# Fitting a minibinder to a DUF2381 family protein

A tryptophan lay on one strand of the target, a DUF2381 family protein from Archangiaceae, offering its broad aromatic ring to a 66-residue minibinder. All structures and binding effects described here were predicted by computation, and none was measured.

Target sequence: MVLVPLHDIELEDRFLLLVTLADGTELPFTVKGREERVDQQVNVFRDREGSKAVLASLYDALGRERVLKEENERHRKEETSVDHAFATLLANGSVKQTPFVQDQKWLLKDGDVEMTVRVYAGKAKAAVVFQITNQHRERPWSLMEARMATVSDGESRPFALRMTQAEIAPGGSATLAVVADRSAFASEKGPVNLALELFRGDGLQQAFVLLDHRLARE

Starting binder: MKVKLDLKGYDRAIIKAVNKNGRELNMHFDLEKNLEETQKEIERIVEHLLEEGYEVEVILIKDEEQ

Structure prediction before any mutation:
Amino acid sequence: MVLVPLHDIELEDRFLLLVTLADGTELPFTVKGREERVDQQVNVFRDREGSKAVLASLYDALGRERVLKEENERHRKEETSVDHAFATLLANGSVKQTPFVQDQKWLLKDGDVEMTVRVYAGKAKAAVVFQITNQHRERPWSLMEARMATVSDGESRPFALRMTQAEIAPGGSATLAVVADRSAFASEKGPVNLALELFRGDGLQQAFVLLDHRLARE
Amino acid sequence: MKVKLDLKGYDRAIIKAVNKNGRELNMHFDLEKNLEETQKEIERIVEHLLEEGYEVEVILIKDEEQ
Repeated sequence: MVLVPLHDIELEDRFLLLVTLADGTELPFTVKGREERVDQQVNVFRDREGSKAVLASLYDALGRERVLKEENERHRKEETSVDHAFATLLANGSVKQTPFVQDQKWLLKDGDVEMTVRVYAGKAKAAVVFQITNQHRERPWSLMEARMATVSDGESRPFALRMTQAEIAPGGSATLAVVADRSAFASEKGPVNLALELFRGDGLQQAFVLLDHRLARE
Repeated sequence: MKVKLDLKGYDRAIIKAVNKNGRELNMHFDLEKNLEETQKEIERIVEHLLEEGYEVEVILIKDEEQ
């Protein structure tokens, strides 16, 4: 009595080794076409005209890929500009000129620094506004760094930041605004939440804000 | 998971969290002036961190006053 082992795993892997390159040119796949409807294949091209047609098709595909890459880069730059514009408006107190709606507000106090934190929800974007008061009598406050990263694994994510002044004199105040696009909340496994961290001039963490991915609404 | 905390009577809260990859988060909160709103935010943060597999410690501090 002999048991027949499972063999589908090995056959599936080998069957897929030609699934390849499926860009605008399926030619490599159809070349192996075991009756895969390869009626317009290499069989038509037997001379130099055939070779030129293949090269022209390849050139066209490369041209299309370059155009798509350029369009993607332009869209990315446009969204970044919008994020910085919103951050500027928010830092200047012009919330009413933005589509953002306040979702939450709380106070942070650590040492001689007090912050009012406001979290905003918006269409395709989220924002945070910090109103920072330096209550120290002698020492100025400055931002060393802001980080935006996924909560789960600390992967860095893009954001726009604007601050009304880089250094806050003793007794002074400033506003810091952060804007993140919905794409910053995306991952291969679906939406993720973000951690926004502010580090003060001595490198210590001053503030932490958890941003729920639902803030950046469709 | 829902997290409910009672932070009344404390002046500050410190949230320390670490995941199995060694990622550490530290958060400091003032409870004196805005307890209700701050408590809700802390509960939300702790809930999320626990769901993300962090071990979370909440440290409540009463400032010693003269």

At the start, binder F29 and E41 rested against target W106, while binder L25 and M27 covered target F208. Each round made substitutions in the parent, meaning the best binder so far.

## Round 1: E37Y and E41K

With E to Y at position 37 and E to K at position 41, predicted binding suffered. These helix residues had grazed target K105 and leaned on W106, respectively. The variant had no reliable pose, perhaps because it became more positive beside a lysine.

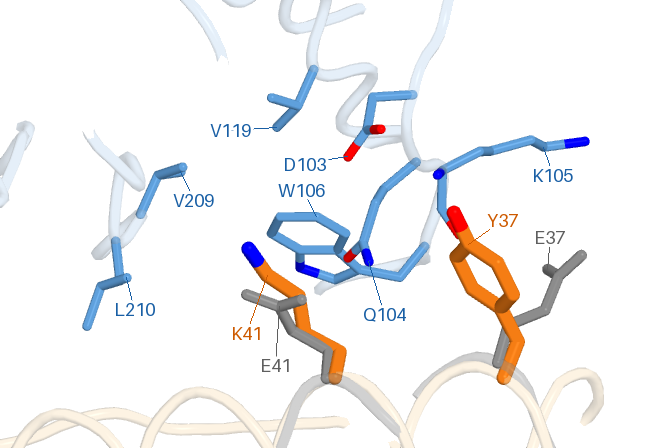
E41K and E37Y on the parent's pose near target K105 and W106, with old side chains gray, new ones orange and target residues blue. Dashes in these pictures mark polar contacts in a single prediction; the text follows the consensus of the predictions, so the two can differ.

## Round 2: L25R and E37K

With L to R at position 25 and E to K at position 37, predicted affinity fell. The variant could not be placed confidently. Arginine plausibly made a poor replacement for leucine against the nonpolar ring of target F208.

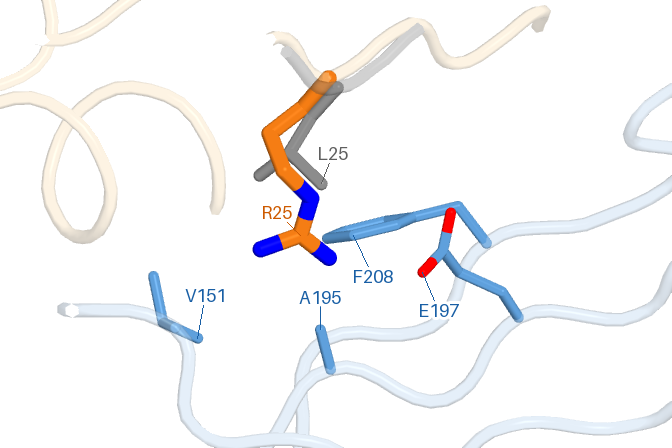
L25R on the parent's pose, near target V151 and F208.

## Round 3: D30W and E52R

For D to W at position 30 and E to R at position 52, computed binding strength shrank. Binder D30 had touched target K109, and binder E52 had met target V151 and S152. No dependable pose emerged to show which change mattered.

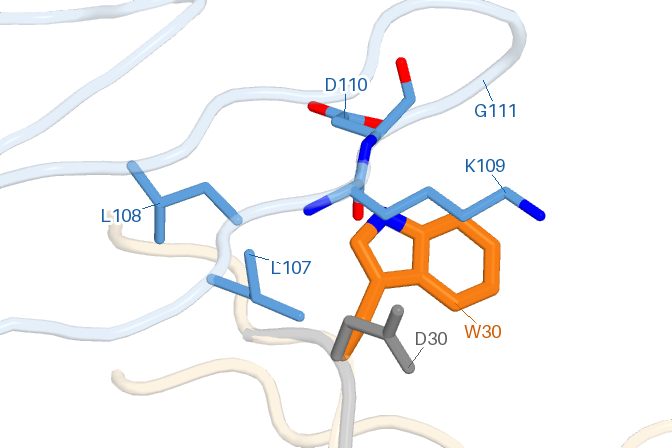
D30W on the parent's pose, near target L107 and K109.

## Round 4: E41S and I45N

The prediction for E to S at position 41 and I to N at position 45 was an improvement over the parent. Binder position 41 traded packing on target W106 for a hydrogen bond to the K105 backbone. Position 45, formerly just brushing target L210, now hydrogen-bonded to Q104.

The binder shifted, bringing its M27 and T38 onto target W106. Small polar groups may have let the helix settle better against this strand. Both substitutions were kept.

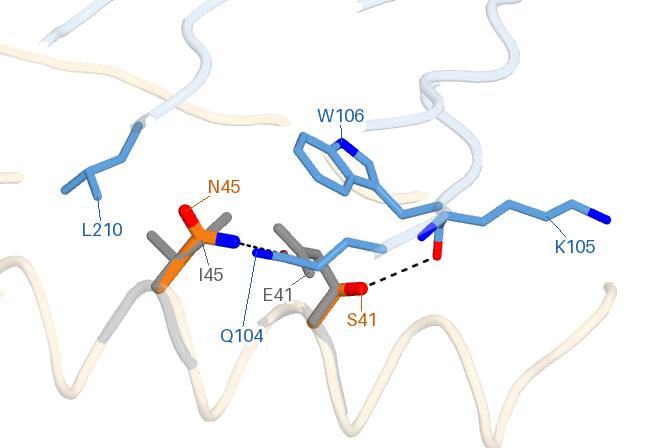
E41S and I45N near target Q104, K105 and W106, with the old binder laid onto the new pose.

## Round 5: T38V and N45H

T to V at position 38 and N to H at position 45 were tried, and modelled binding dropped. Binder T38 had contacted target W106, and binder N45 had bonded to target Q104. No convincing pose remained; histidine may have fitted asparagine's space poorly.

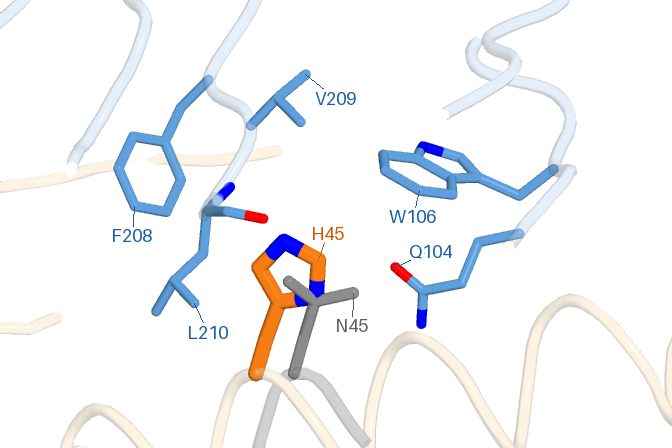
N45H near target Q104, W106 and L210.

## Round 6: H28R and E64D

With H to R at position 28 and E to D at position 64, predicted binding improved. On the binder's second strand, R28 retained histidine's contact with target L108 and added a salt bridge to D110 and hydrogen bonds to the Q205 and Q206 backbones. Position 64 made no lasting contact either way, so arginine's reach and charge were the likelier cause. Both were carried forward.

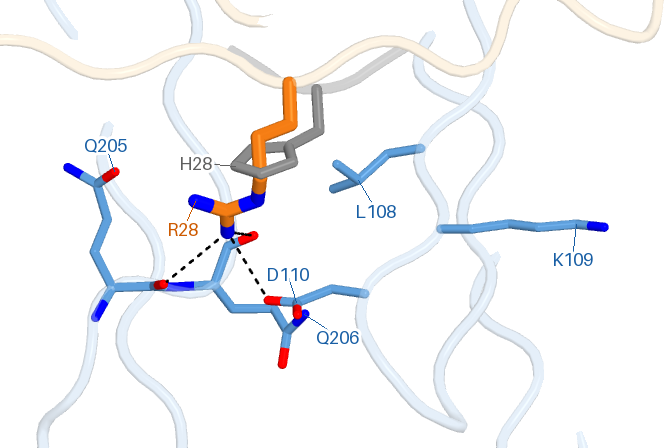
H28R near target L108, D110, Q205 and Q206.

## Round 7: N21K, K33E and R44K

With N to K at position 21, K to E at position 33 and R to K at position 44, computed affinity rose. Binder position 21 went from grazing target S152 to a salt bridge with D153, while position 33 released target L107. Binder K44 kept the salt bridge to target D103 but lost the hydrogen bond to its backbone.

In the shifted pose, binder E32 paired with target K109, and binder E37 bonded to target Q102. Better charge pairing may explain the gain. All three substitutions stayed.

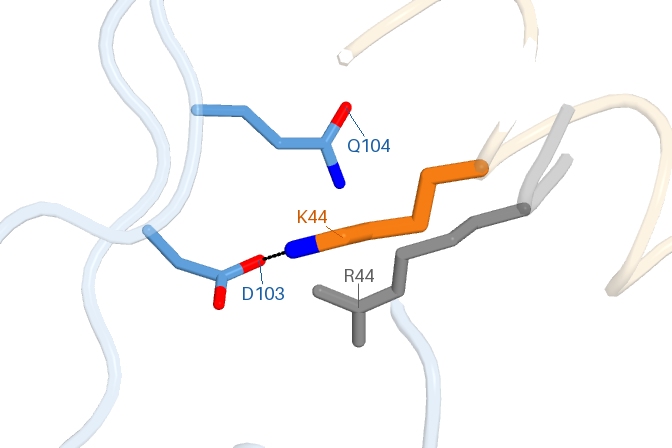
R44K beside target D103 and Q104.

## Round 8: R23E, F29N and D30E

For R to E at position 23, F to N at position 29 and D to E at position 30, predicted binding strength shrank sharply. The old strand residues had held, respectively, the target's T150 and V151 backbones, W106 ring and L107 backbone. With three attachments altered and no trustworthy pose, blame could not be divided.

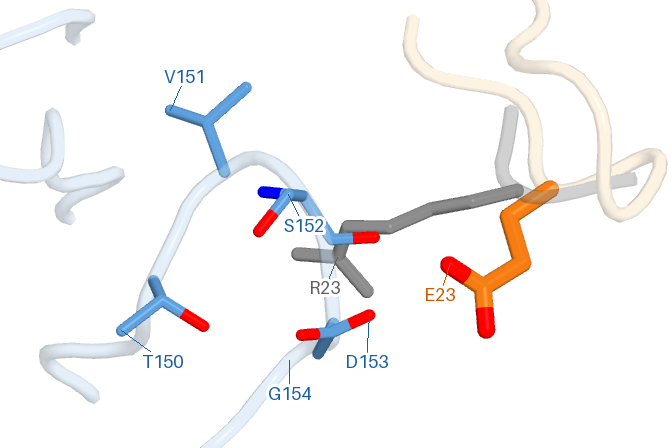
R23E on the parent's pose, near target T150, V151 and D153.

## Round 9: Y10G and F29L

The prediction for Y to G at position 10 and F to L at position 29 was a steep decline. Binder L29 still touched target W106, but the pose moved, separating binder M27 from target L210 and binder E37 from target Q102 and K105. Position 10 lost only a faint contact with target L21. Aromatic packing may have mattered, or glycine may have loosened the binder's loop.

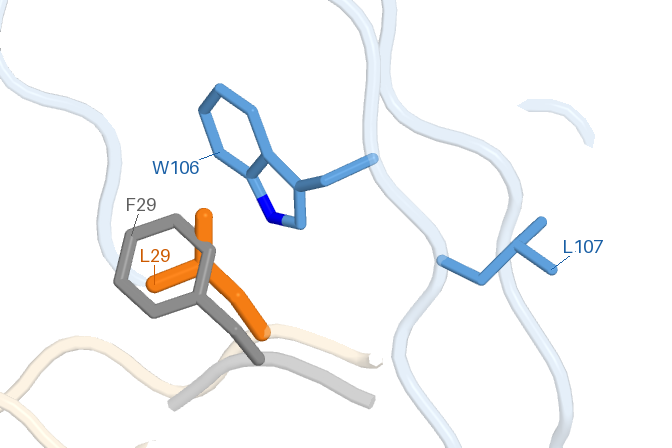
F29L beside target W106 and L107.

## Round 10: N45K and L49I

N to K at position 45 and L to I at position 49 were tried, and modelled binding dropped steeply, leaving no reliable pose. Both original residues had rested on target L210, with asparagine also bonding to Q104. Lysine's charge or isoleucine's branching may have disturbed that fit.

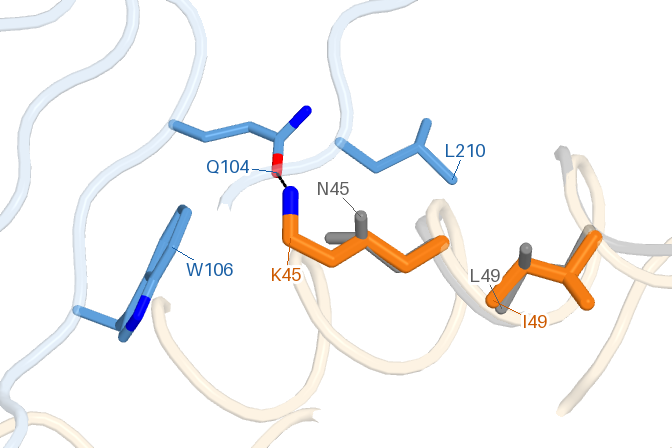
N45K and L49I near target Q104, W106 and L210.

## Round 11: G53S and V56R

With G to S at position 53 and V to R at position 56, predicted binding suffered. Position 53 had no steady contact before or after, while binder R56 lost valine's packing against target L17. New polar contacts with target K105 apparently failed to compensate.

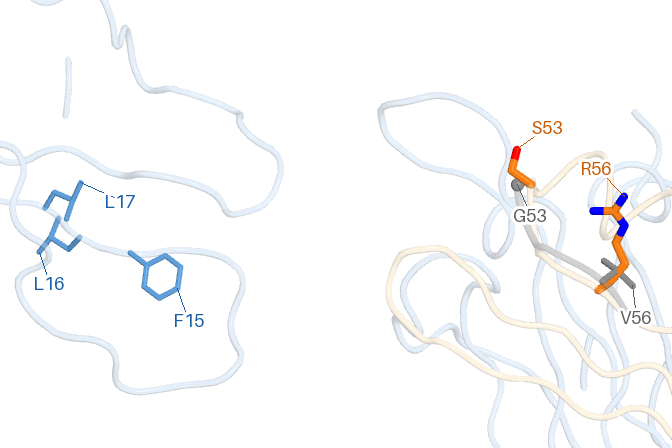
V56R and G53S near target F15, L16 and L17.

## Round 12: K44M and H48M

With K to M at position 44 and H to M at position 48, expected affinity rose. Binder M44 gave up the salt bridge to target D103 but stayed against Q104. Binder M48 retained target L210 and D212 and added N193, suggesting that a flexible nonpolar chain fitted there better. Both entered the parent.

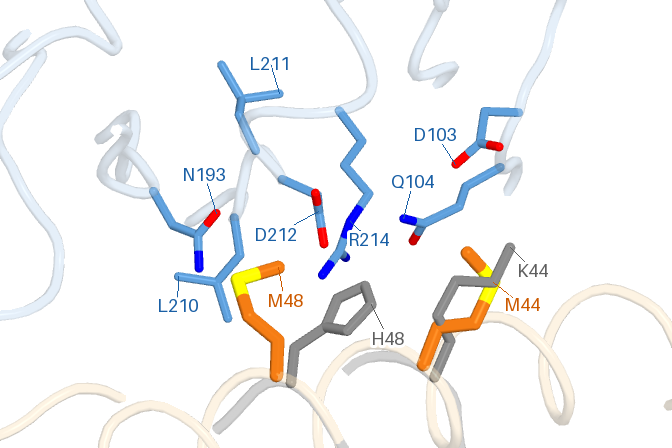
H48M and K44M near target Q104, N193, L210 and D212.

## Round 13: R28M and L49Y

For R to M at position 28 and L to Y at position 49, computed binding strength shrank greatly. Binder M28 touched target L108 but lost the D110 salt bridge and Q206 hydrogen bond. Binder Y49 reached target F208 as well as L210, yet the helix lost contacts elsewhere. Either missing charge or added bulk could have been responsible.

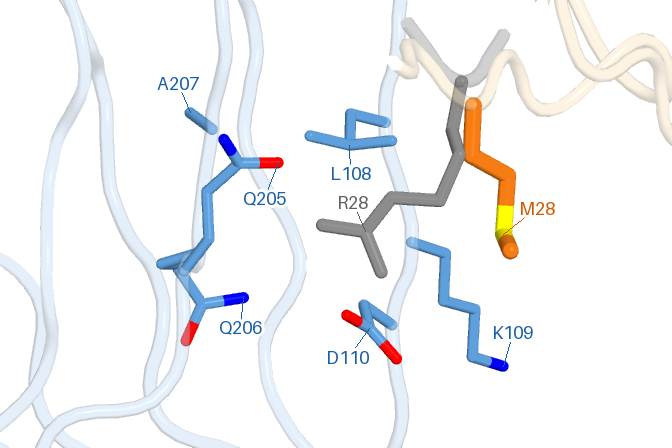
R28M near target L108, D110 and Q206.

## Round 14: L25A and T38H

The prediction for L to A at position 25 and T to H at position 38 was no real departure from the parent. Binder A25 still met target F208, and binder H38 stayed on target W106 while adding a hydrogen bond to the L107 backbone. The extra bond brought no net benefit, and the parent stood.

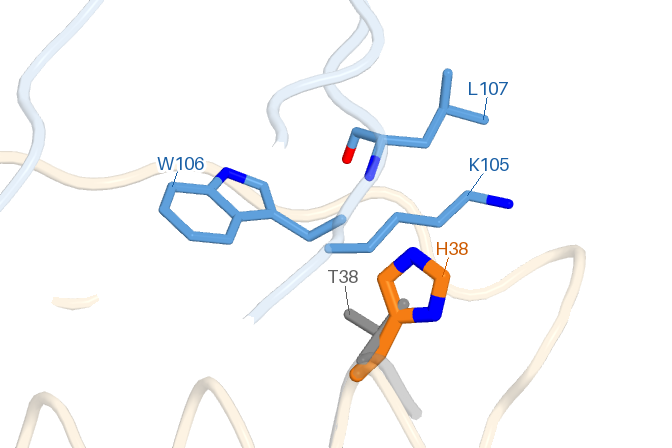
T38H beside target K105, W106 and L107.

## Round 15: S41E and M44R

S to E at position 41 and M to R at position 44 were tried, and modelled binding held steady. Both stayed against target Q104, adding a hydrogen bond to the K105 backbone and a salt bridge to D103, respectively. Binder E37 and N45 lost their hydrogen bonds, possibly cancelling the gains. Neither substitution was kept.

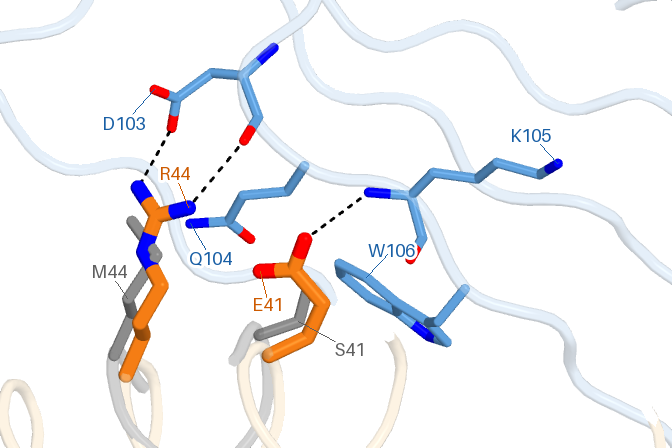
S41E and M44R beside target D103, Q104 and K105.

## Round 16: R23M and N45K

With R to M at position 23 and N to K at position 45, predicted binding suffered badly. Binder M23 lay against target S152 and D153 but could not replace arginine's hydrogen bonds to the T150 and V151 backbones. Binder K45 still bonded to target Q104, though binder N19 and R28 each lost a hydrogen bond. As in round 10, lysine may have been unwelcome beside target L210.

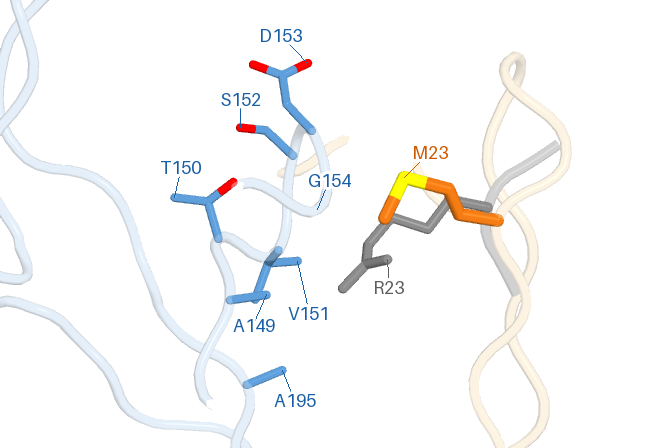
R23M near target T150, V151, S152 and D153.

## Round 17: L25A and E32T

With L to A at position 25 and E to T at position 32, computed affinity rose, and both were kept. Binder A25 remained on target F208, while binder T32 lost the salt bridge to target K109 and binder R23 its bond to target T150. The pose shifted, but these contacts did not explain the gain.

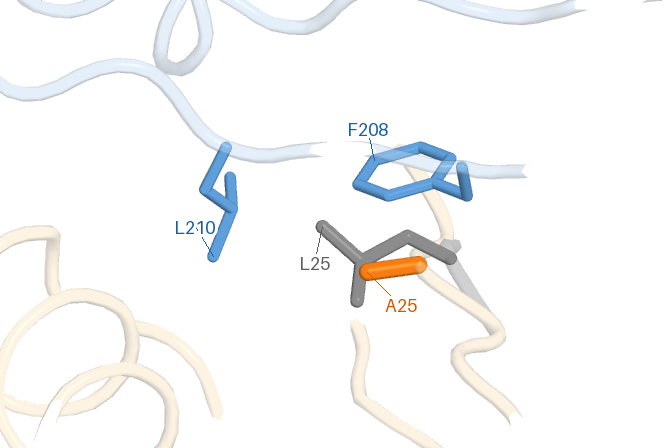
L25A near target F208 and L210.

## Round 18: S41D and M44H

For S to D at position 41 and M to H at position 44, predicted binding strength persisted. Binder D41 added a hydrogen bond to the target K105 backbone, but binder H44 only skimmed target Q104 and binder E37 lost its contacts. The trade appeared even, and the parent remained.

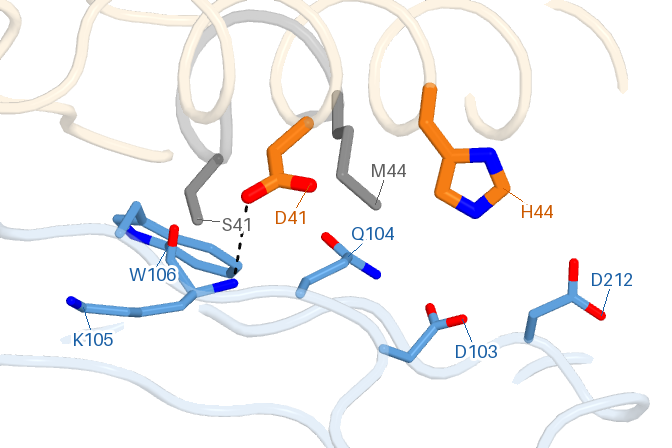
S41D and M44H near target Q104, K105 and D212.

## The final design and what the target favored

The best design came from round 17 and was predicted to bind far better than the start.

Final binder: MKVKLDLKGYDRAIIKAVNKKGREANMRFDLTENLEETQKSIEMNVEMLLEEGYEVEVILIKDDEQ

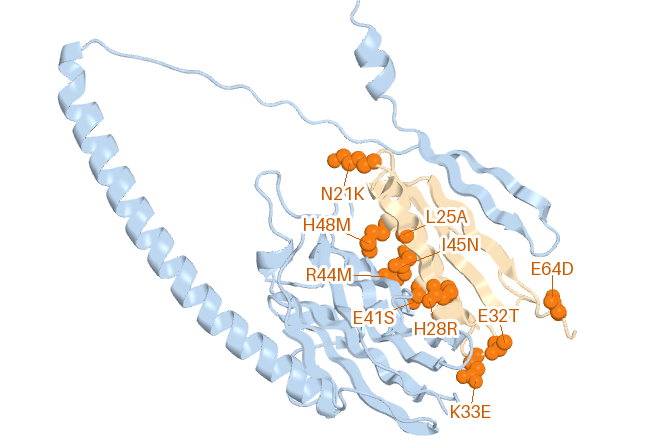
The final complex, with the target pale blue, the binder pale orange and side chains that differ from the start as orange spheres.

The predictions favored a nonpolar center: binder M27 and aromatic F29 on target W106, binder M48 and L49 on target L210, and binder V56 on target L17. Alanine sufficed at position 25. Around this center they favored binder R28 and K21 opposite target D110 and D153, binder R23 bonding to the target V151 backbone, and a small, neutral N45 beside target Q104. Binder D30, V58 and L60 added backbone-to-backbone hydrogen bonds, while positions 41 and 44 tolerated several side chains.

Because substitutions always came together, individual preferences remained inferences. Within that limit, the predictions argued against removing the binder's arginines at 23 and 28 or its ring at 29, enlarging position 45, or placing arginine against target F208 or L17.